Exploring an antibody interface with a VOC family protein

The target is a protein of the vicinal oxygen chelate (VOC) family from Actinomycetota, and the binder is an antibody Fv. All structures and outcomes here are predictions, with no measured affinities behind them.

Target sequence: MTQTATPNPVTWFEIHSADPDRTKAFYGSVFGWTFDDSMPGYSMIDLGDGAPIGGGIAHNDNQYPNDAVFLVQVPDVAAALAAVTEHGGSVVAEQQQTPIGLTFGYAANPDGSVFGVWCPPAE

Starting design: VH: EVQLQQSGAEVVRSGASVKLSCTASGFKIKNFDIHWVKQRPEKGLEWIGWIETDGDSYYVPKFQGKATMTADTSSNTAYLQLSSLTSEDTAVYYCNAMADAPDHYADYWGQGTLVTVSA VL: DIVMTQSQKFMSTSVGDRVSITCKASQNVGNLLAWYQQKPGQSPKLMIYSASTRYTGVPDRFTGSGSGTDFTLTISNMQSEDLADYFCQQFNSYPWTFGAGTKLELK

Co-folded model of the target and the binder:
């Protein structure tokens, strides 16, 4: 089977913060963002219906630096992480899955820049 | 703050129908999958299925035709209708709201509604 | 359907003990397993998901382990508030199914 290369898109972003309340206040004041805080430790950013990309603000739990990362949507997170390693990157967090099916992982490119990979639940 | 409030206990006749409600506060149900779970003391927990507010749903086959799930974003309420009630339908019914994001997960349960089916 | 088996219906324990509750799946479920706690008159409460990930607010004394077909929930330094029913649930395949539960009782 011959496959045409199709780029995996960036479809999500995350802001990791030691002080999510201050971070939300900042982006709310500067850009008018509003937030859904119903998920423990994670604020979904309401960018309006039809926004091309969604995102969240997560407390870093002193495990990650204060940063902003993109997440590449992939069909198979474990395969993507293996490809990262094969091409000189490193795995920061191995594939995990939530109970309702979202899979995710985090990696670093050869320069150490952190990004994520994810696959939303089927359906 | 976050709460799923279920409707009160029901005593209903065999053969009738009942409609249970589950109202969310502190979050919008449109961002969650709403699951329903049946519990009988000697039969344990049984998953009924889930619904999204966009209409996508899944029913465990034994509950197809028995259970009908709906959701109303304007009232932030999910519903479970049980039809053609028999004594086997006497149980506590829970709503369970689930949502995920990378490395994050939310799992909220209502307090349960007892349905008692009388002869 | 995947059958989830918790071979012990009851376990006697004391405050301070280390308790291990087992769950066996009839088919390989990878790490797609959750543990719930339920006290009388209350709804289930998620403790562990994805075999070993603690849900928000769950104390460190709760540890989940295992993969495939054999899973264990371990409670170290057992506290009186931990006396409850514990259920495993697989979420690998529809229909999602629960174990019958293990009730922890005070010795």
């Amino acid at each position: 089977m011959t496959q045409t290369a199709t780029p995996n898109p960036v479809t999500w972003f995350e802001i990791h913060s030691a002080d999510p309340d201050r971070t939300k206040a900042f982006y709310g004041s500067v850009f008018g963002w509003t937030f859904d805080d119903s998920m423990p430790g994670y604020s979904m950013i309401d960018l309006g219906d039809g926004a091309p990309i969604g995102g969240g603000i997560a407390h870093n739990d002193n495990q990650y630096p204060n940063d902003a990362v993109f997440l590449v949507q992939v069909p198979d997170v474990a395969a993507a992480l293996a490809a990262v390693t094969e091409h000189g990157g490193s795995v920061v967090a191995e594939q995990q899955q939530t109970p309702i099916g979202l899979t995710f992982g985090y990696a670093a490119n050869p320069d150490g820049s952190v990004f994520g990979v994810w696959c939303p639940p089927a359906e | 703050e976050v709460q799923l409030q279920q409707s009160g206990a029901e005593v209903v006749r065999s053969g009738a129908s009942v409609k249970l409600s589950c109202t969310a506060s502190g979050f919008k149900i449109k961002n969650f999958d709403i699951h329903w779970v049946k519990q009988r003391p000697e039969k344990g927990l049984e998953w009924i299925g889930w619904i999204e507010t966009d209409g996508d749903s899944y029913y465990v086959p034994k509950f197809q035709g028995k259970a009908t799930m709906t959701a109303d974003t304007s009232s932030n309420t999910a519903y479970l209708q049980l039809s053609s009630l028999t004594s086997e339908d006497t149980a506590v019914y829970y709503c369970n709201a689930m949502a995920d994001a990378p490395d994050h997960y939310a799992d909220y349960w209502g307090q349960g509604t007892l349905v008692t089916v009388s002869a | 359907d995947i059958v989830m088996t918790q071979s012990q219906k009851f376990m006697s324990t004391s405050v301070g003990d280390r308790v291990s509750i087992t769950c066996k799946a009839s088919q390989n479920v990878g790490n797609l397993l959750a543990w719930y706690q339920q006290k009388p008159g209350q709804s289930p409460k998620l403790m562990i998901y994805s075999a070993s990930t603690r849900y928000t607010g769950v104390p460190d004394r709760f540890t989940g382990s295992g993969s495939g077909t054999d899973f264990t929930l371990t409670i170290s330094n057992m506290q009186s508030e931990d006396l409850a029913d514990y259920f495993c649930q697989q979420f690998n395949s529809y229909p999602w199914t629960f174990g019958a539960g293990t009730k922890l009782e005070l010795k």

The site includes strands bearing Trp12, Tyr42, Met44, Leu102 and Phe104, with acidic Asp36 and Asp46 alongside. Loops contribute Ser38 to Gly41, as well as Pro99 and Ile100. Target residues carry no prefix, while H: and L: mark the antibody's heavy and light chains, each numbered sequentially. Every trial modifies the current lead, initially the starting design, and is compared with it.

What does L:Tyr49Asp do in the light-chain framework? Predicted binding is reduced, so the starting design stays. Both side chains touch Pro99, but a small carboxylate is probably a poorer partner for proline than an aromatic ring. Nearby, L:Leu32 and L:Ser50 lose their contacts with Gln97, and new interactions from H:Lys28 to Asp36 and Asp46 evidently do not compensate.

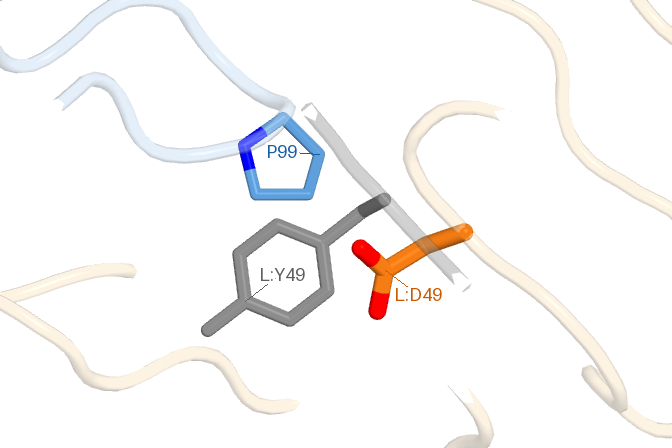
L:Tyr49Asp beside Pro99, with the old side chain in gray, the new one in orange and target residues in blue. In every panel, a dashed line is a polar contact in that particular model; the discussion ignores those that don't recur across predictions.

How does H:Tyr105Gln fare in CDR-H3? The modelled interface deteriorates sharply, and the substitution is dropped. The tyrosine lies against Pro99 and Ile100, whereas the glutamine variant cannot be placed on the target with confidence. Losing a broad ring against this nonpolar loop is a plausible cause, though there are no reliable new contacts to inspect.

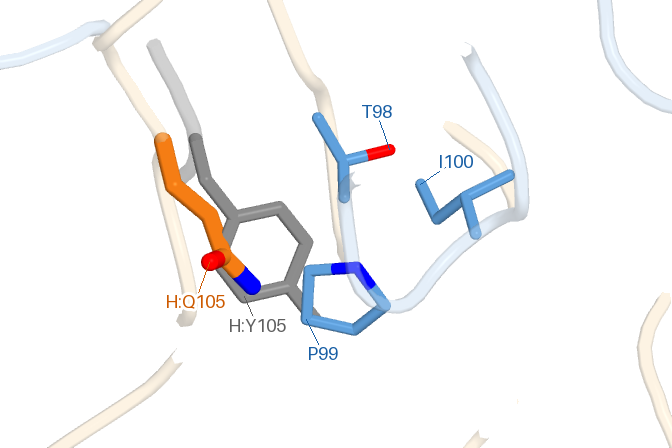
H:Tyr105Gln with target residues Thr98, Pro99 and Ile100.

What about H:Phe27Gln in CDR-H1? Predicted binding is essentially unchanged, and the current lead keeps its phenylalanine. Glutamine preserves the contact with Ser38 and also reaches Asp37. This polar stretch of the target seems to have no particular need for an aromatic partner.

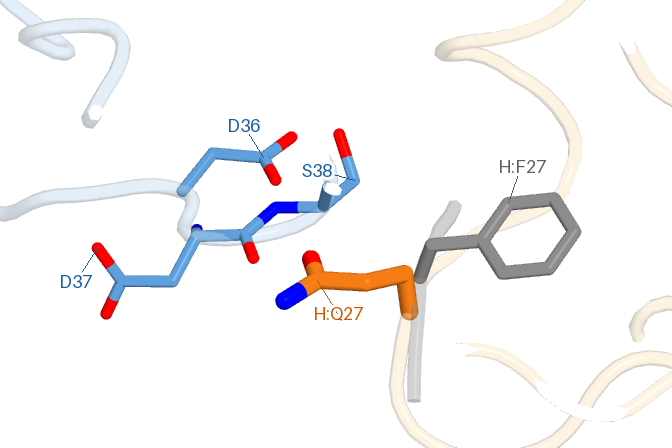
H:Phe27Gln near Asp36, Asp37 and Ser38.

What happens with H:Asn31Phe, in the same loop? Predicted binding is improved, and this design becomes the current lead. Asparagine hydrogen-bonds to Asp36; phenylalanine gives up that bond and rests against Asp36, Met44 and Asp46. Its neighbours engage too: H:Lys28 forms a backbone hydrogen bond to Asp36 and a salt bridge with Asp46, and H:Lys30 touches Asp46. Covering the methionine while bringing lysines to the acidic surface may outweigh the losses elsewhere, which include hydrogen bonds to the backbones of Gln97 and Leu102.

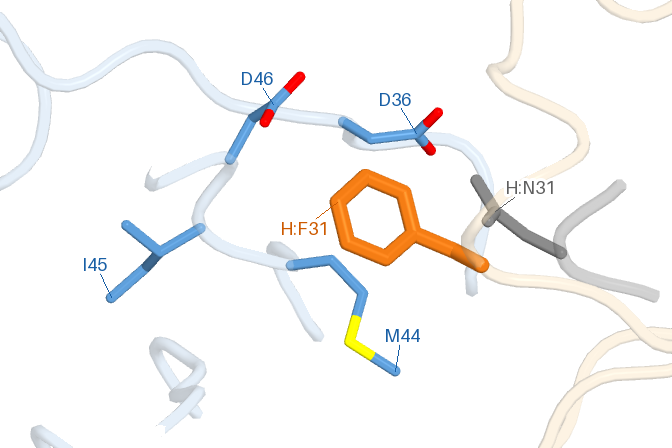
H:Asn31Phe with Asp36, Met44, Ile45 and Asp46.

Does H:Asp100Glu make a difference in CDR-H3? The modelled interface is about as good as before, so aspartate stays. Both acids hydrogen-bond to Thr98 and sit against Thr98, Ile100 and Leu102. The longer glutamate adds a hydrogen bond to the Ile100 backbone, a reminder that an extra bond need not bring a net gain.

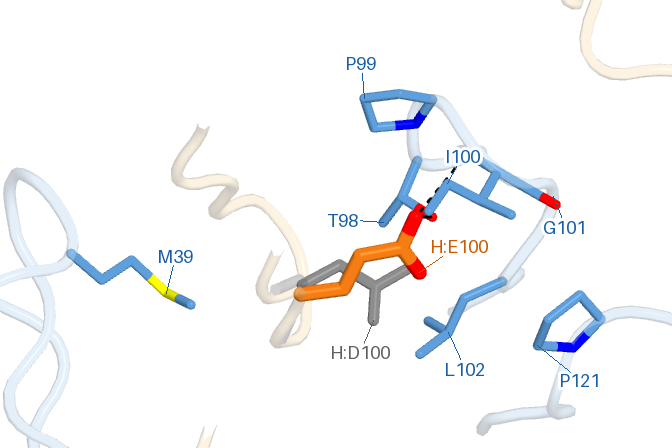
H:Asp100Glu among target residues including Thr98, Ile100 and Leu102.

And H:Ala101Val, one position along? The modelled interface improves, and valine joins the current lead. Alanine touches Met39 and Tyr42, while valine keeps Tyr42 and trades Met39 for Trp12 and Met44. H:Ala99 picks up Met39, H:Pro102 regains an earlier contact with Trp12, and H:Phe31 reaches Ile45. The branched side chain probably fills this hydrophobic surface more fully, enough to offset a lost hydrogen bond from H:His104 to the Gly41 backbone.

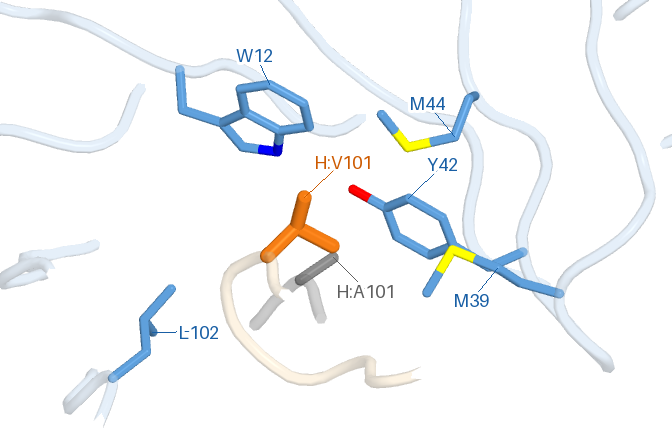
H:Ala101Val with Trp12, Met39, Tyr42, Met44 and Leu102.

What comes of H:Phe31Gln in CDR-H1? Predicted binding is greatly reduced, and phenylalanine is retained. Glutamine hydrogen-bonds to Asp36, as the original asparagine did, but loses the ring's packing across Asp36, Met44, Ile45 and Asp46. The interactions of H:Lys28 with Asp36 and Asp46, and of H:Lys30 with Asp46, also disappear. This suggests that the ring supports the fit of the surrounding loop in a way that a polar amide does not.

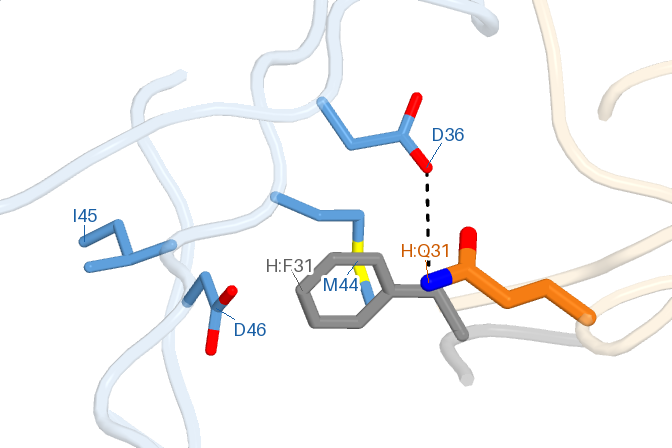
H:Phe31Gln beside Asp36, Met44, Ile45 and Asp46.

How does the CDR-H3 pair H:Pro102Leu/H:Asp103Ile perform? The modelled interface deteriorates badly, and neither substitution is kept. Proline nestles among Trp12, Leu71, Leu102, Phe104 and Trp118. Leucine holds on to only Phe104 from that group, meeting Glu14, Tyr42 and Tyr106 instead. Isoleucine removes the aspartate's potential repulsion with Glu14, but merely grazes Gln96 and Phe104, where aspartate packed against the latter. Losing proline's compact fit and backbone constraint could explain the result, but the two substitutions are not tested separately.

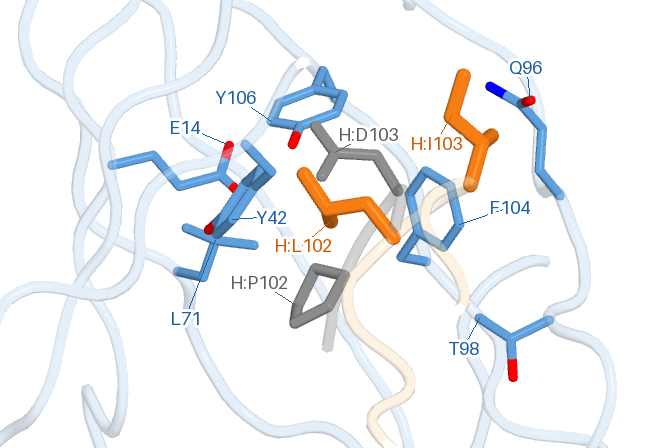
H:Pro102Leu/H:Asp103Ile with target residues including Glu14, Tyr42, Leu71, Phe104 and Tyr106.

What does H:Met98Ile/L:Phe91Leu do across CDR-H3 and CDR-L3? Predicted binding is improved, and both substitutions pass into the current lead. Each position touches the target's Ile100 before and after, and framework residue L:Leu46 gains a contact with Pro99. The branched aliphatic side chains may fit more snugly around this loop. The contacts change too little to establish that, however, and neither substitution can be credited alone.

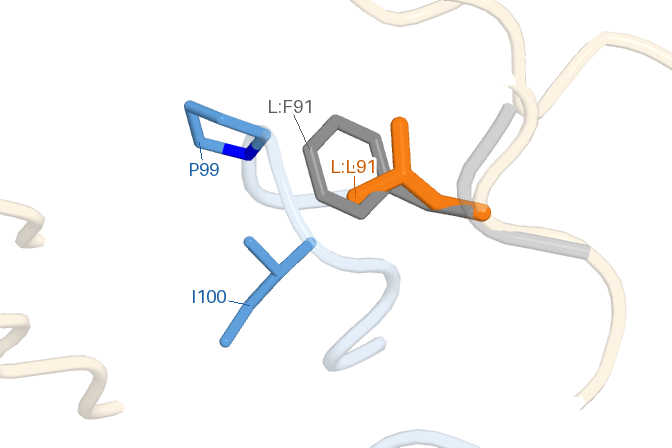
L:Phe91Leu next to Pro99 and Ile100.

What is the effect of H:Tyr105Ile in CDR-H3? Predicted binding is sharply reduced, so tyrosine remains. Isoleucine still touches Pro99 but no longer Ile100, and H:Pro102 loses Trp12 and Trp118, despite some new contacts elsewhere with Met39 and Gly41. Taken with the glutamine trial, this suggests that the position needs tyrosine's size and flat shape, and that being nonpolar is not enough.

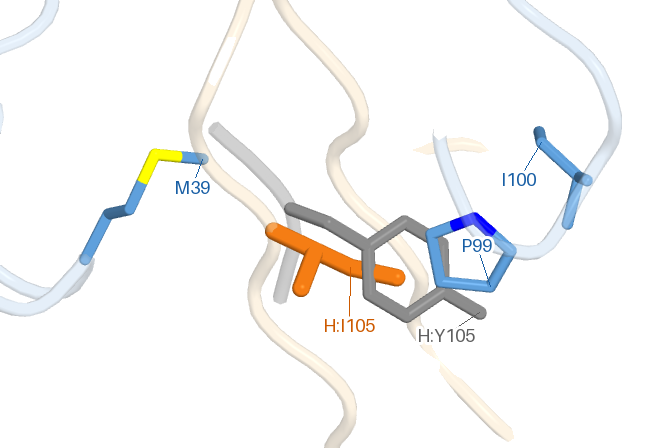
H:Tyr105Ile with Met39, Pro99 and Ile100.

Does L:Asn92Tyr matter in CDR-L3? It leaves predicted binding effectively unchanged and is not adopted. Asparagine only brushes Ala122, and tyrosine finds no consistent partner on the target. The position seems too peripheral for the larger side chain to contribute.

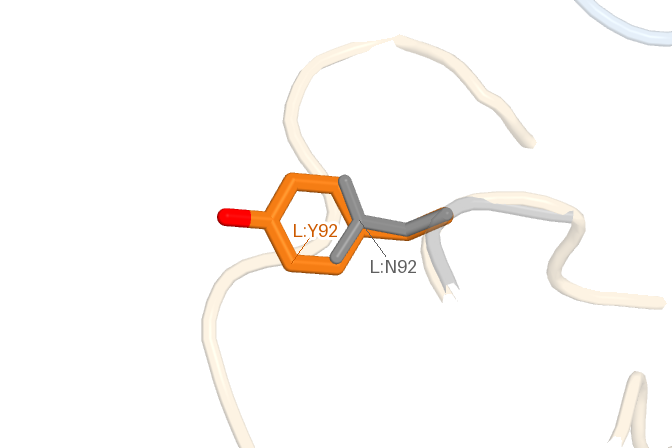
L:Asn92Tyr, with no target residue close enough to be drawn.

How does H:Phe31Tyr compare in CDR-H1? The modelled interface deteriorates, and the current lead stands. Tyrosine keeps Asp36 and Met44 but loses Ile45 and Asp46, and H:Lys30 no longer packs against Asp46. The added hydroxyl may prevent the ring from settling as phenylalanine does, so even closely related aromatics are not interchangeable here.

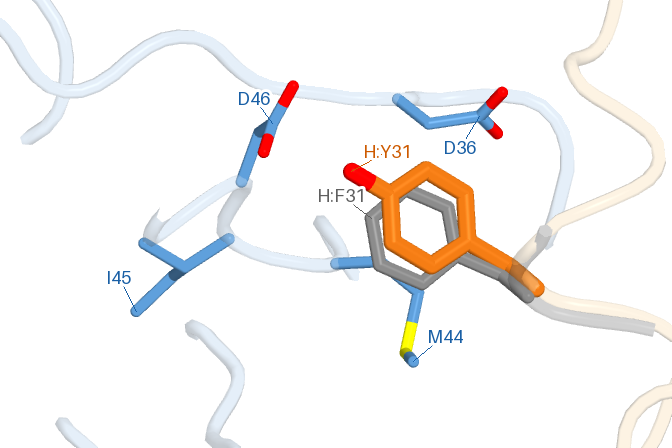
H:Phe31Tyr with Asp36, Met44, Ile45 and Asp46.

What follows from H:Ala99Phe in CDR-H3? There is no appreciable change in predicted binding, and alanine stays. Phenylalanine extends the contact with Met39 to Tyr42 and Met44. Meanwhile H:Val101 loses Met44, H:Phe31 loses Ile45 and H:Phe27 loses Ser38. The larger residue appears to redistribute packing among its neighbours with little added overall.

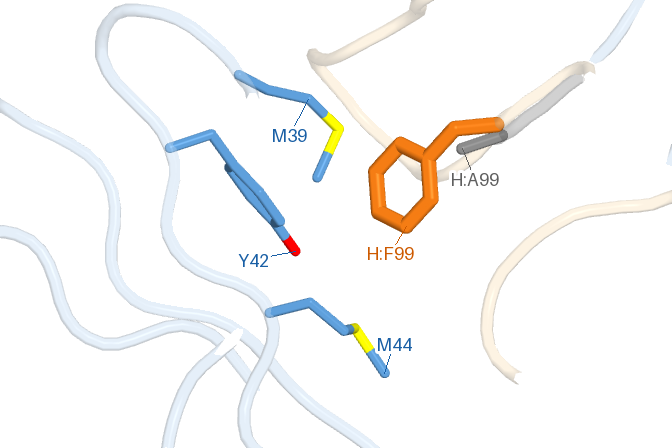
H:Ala99Phe beside Met39, Tyr42 and Met44.

What about H:His104Arg, also in CDR-H3? Predicted binding holds roughly level, so histidine is retained. Arginine preserves the contact with Tyr42, adds Met39 and hydrogen-bonds to the backbone at Pro40 and Gly41. The contacts do not explain the lack of gain, although ordering and desolvating a long, charged side chain may carry a cost.

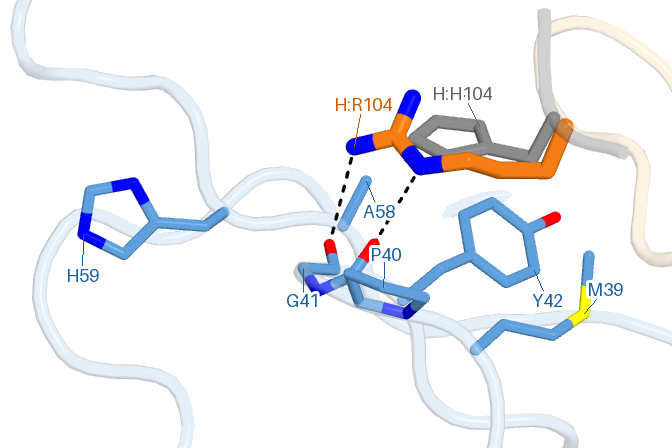
H:His104Arg near target residues including Met39, Pro40, Gly41 and Tyr42.

The best design overall carries H:Asn31Phe/H:Met98Ile/H:Ala101Val/L:Phe91Leu. Its predicted binding is greatly improved over the start, and its interface is modelled with confidence.

Final design: VH: EVQLQQSGAEVVRSGASVKLSCTASGFKIKFFDIHWVKQRPEKGLEWIGWIETDGDSYYVPKFQGKATMTADTSSNTAYLQLSSLTSEDTAVYYCNAIADVPDHYADYWGQGTLVTVSA VL: DIVMTQSQKFMSTSVGDRVSITCKASQNVGNLLAWYQQKPGQSPKLMIYSASTRYTGVPDRFTGSGSGTDFTLTISNMQSEDLADYFCQQLNSYPWTFGAGTKLELK

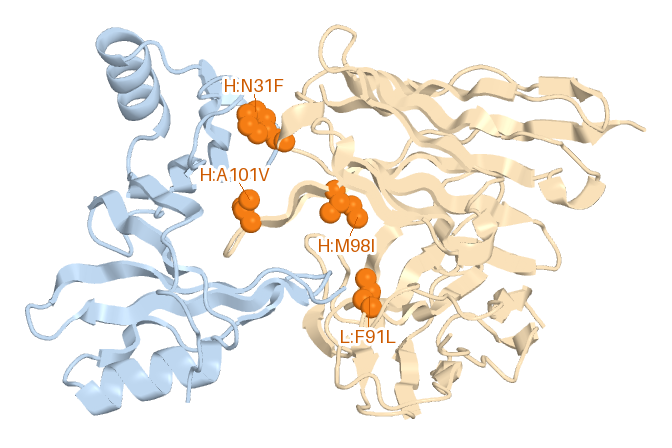
The final complex, with the target in pale blue, the binder in pale orange and the side chains that differ from the start as orange spheres.

Against this target, the predictions favor well-fitted nonpolar side chains on the exposed strands. Phenylalanine at H:31 covers Met44 and Ile45 between Asp36 and Asp46, flanked by H:Lys28 and H:Lys30, which form salt bridges to Asp46 and, for H:Lys30, Asp49. Valine at H:101 meets Trp12, Tyr42 and Met44, while H:Pro102 sits among Trp12, Leu71, Leu102, Phe104 and Trp118.

Around the Pro99 and Ile100 loop, the models favor tyrosines at H:105 and L:49, together with the pairing of H:Ile98 and L:Leu91. Either acid serves at H:100 as a hydrogen-bond partner for Thr98, and H:27, H:99, H:104 and L:92 each tolerate the alternative tried without benefit.

The predictions argue against an amide or tyrosine at H:31, glutamine or isoleucine at H:105, aspartate at L:49, and the combination H:Pro102Leu/H:Asp103Ile. Added bulk or hydrogen bonding is no guarantee of better predicted binding, so each substitution is best judged along with what its neighbours gain and lose.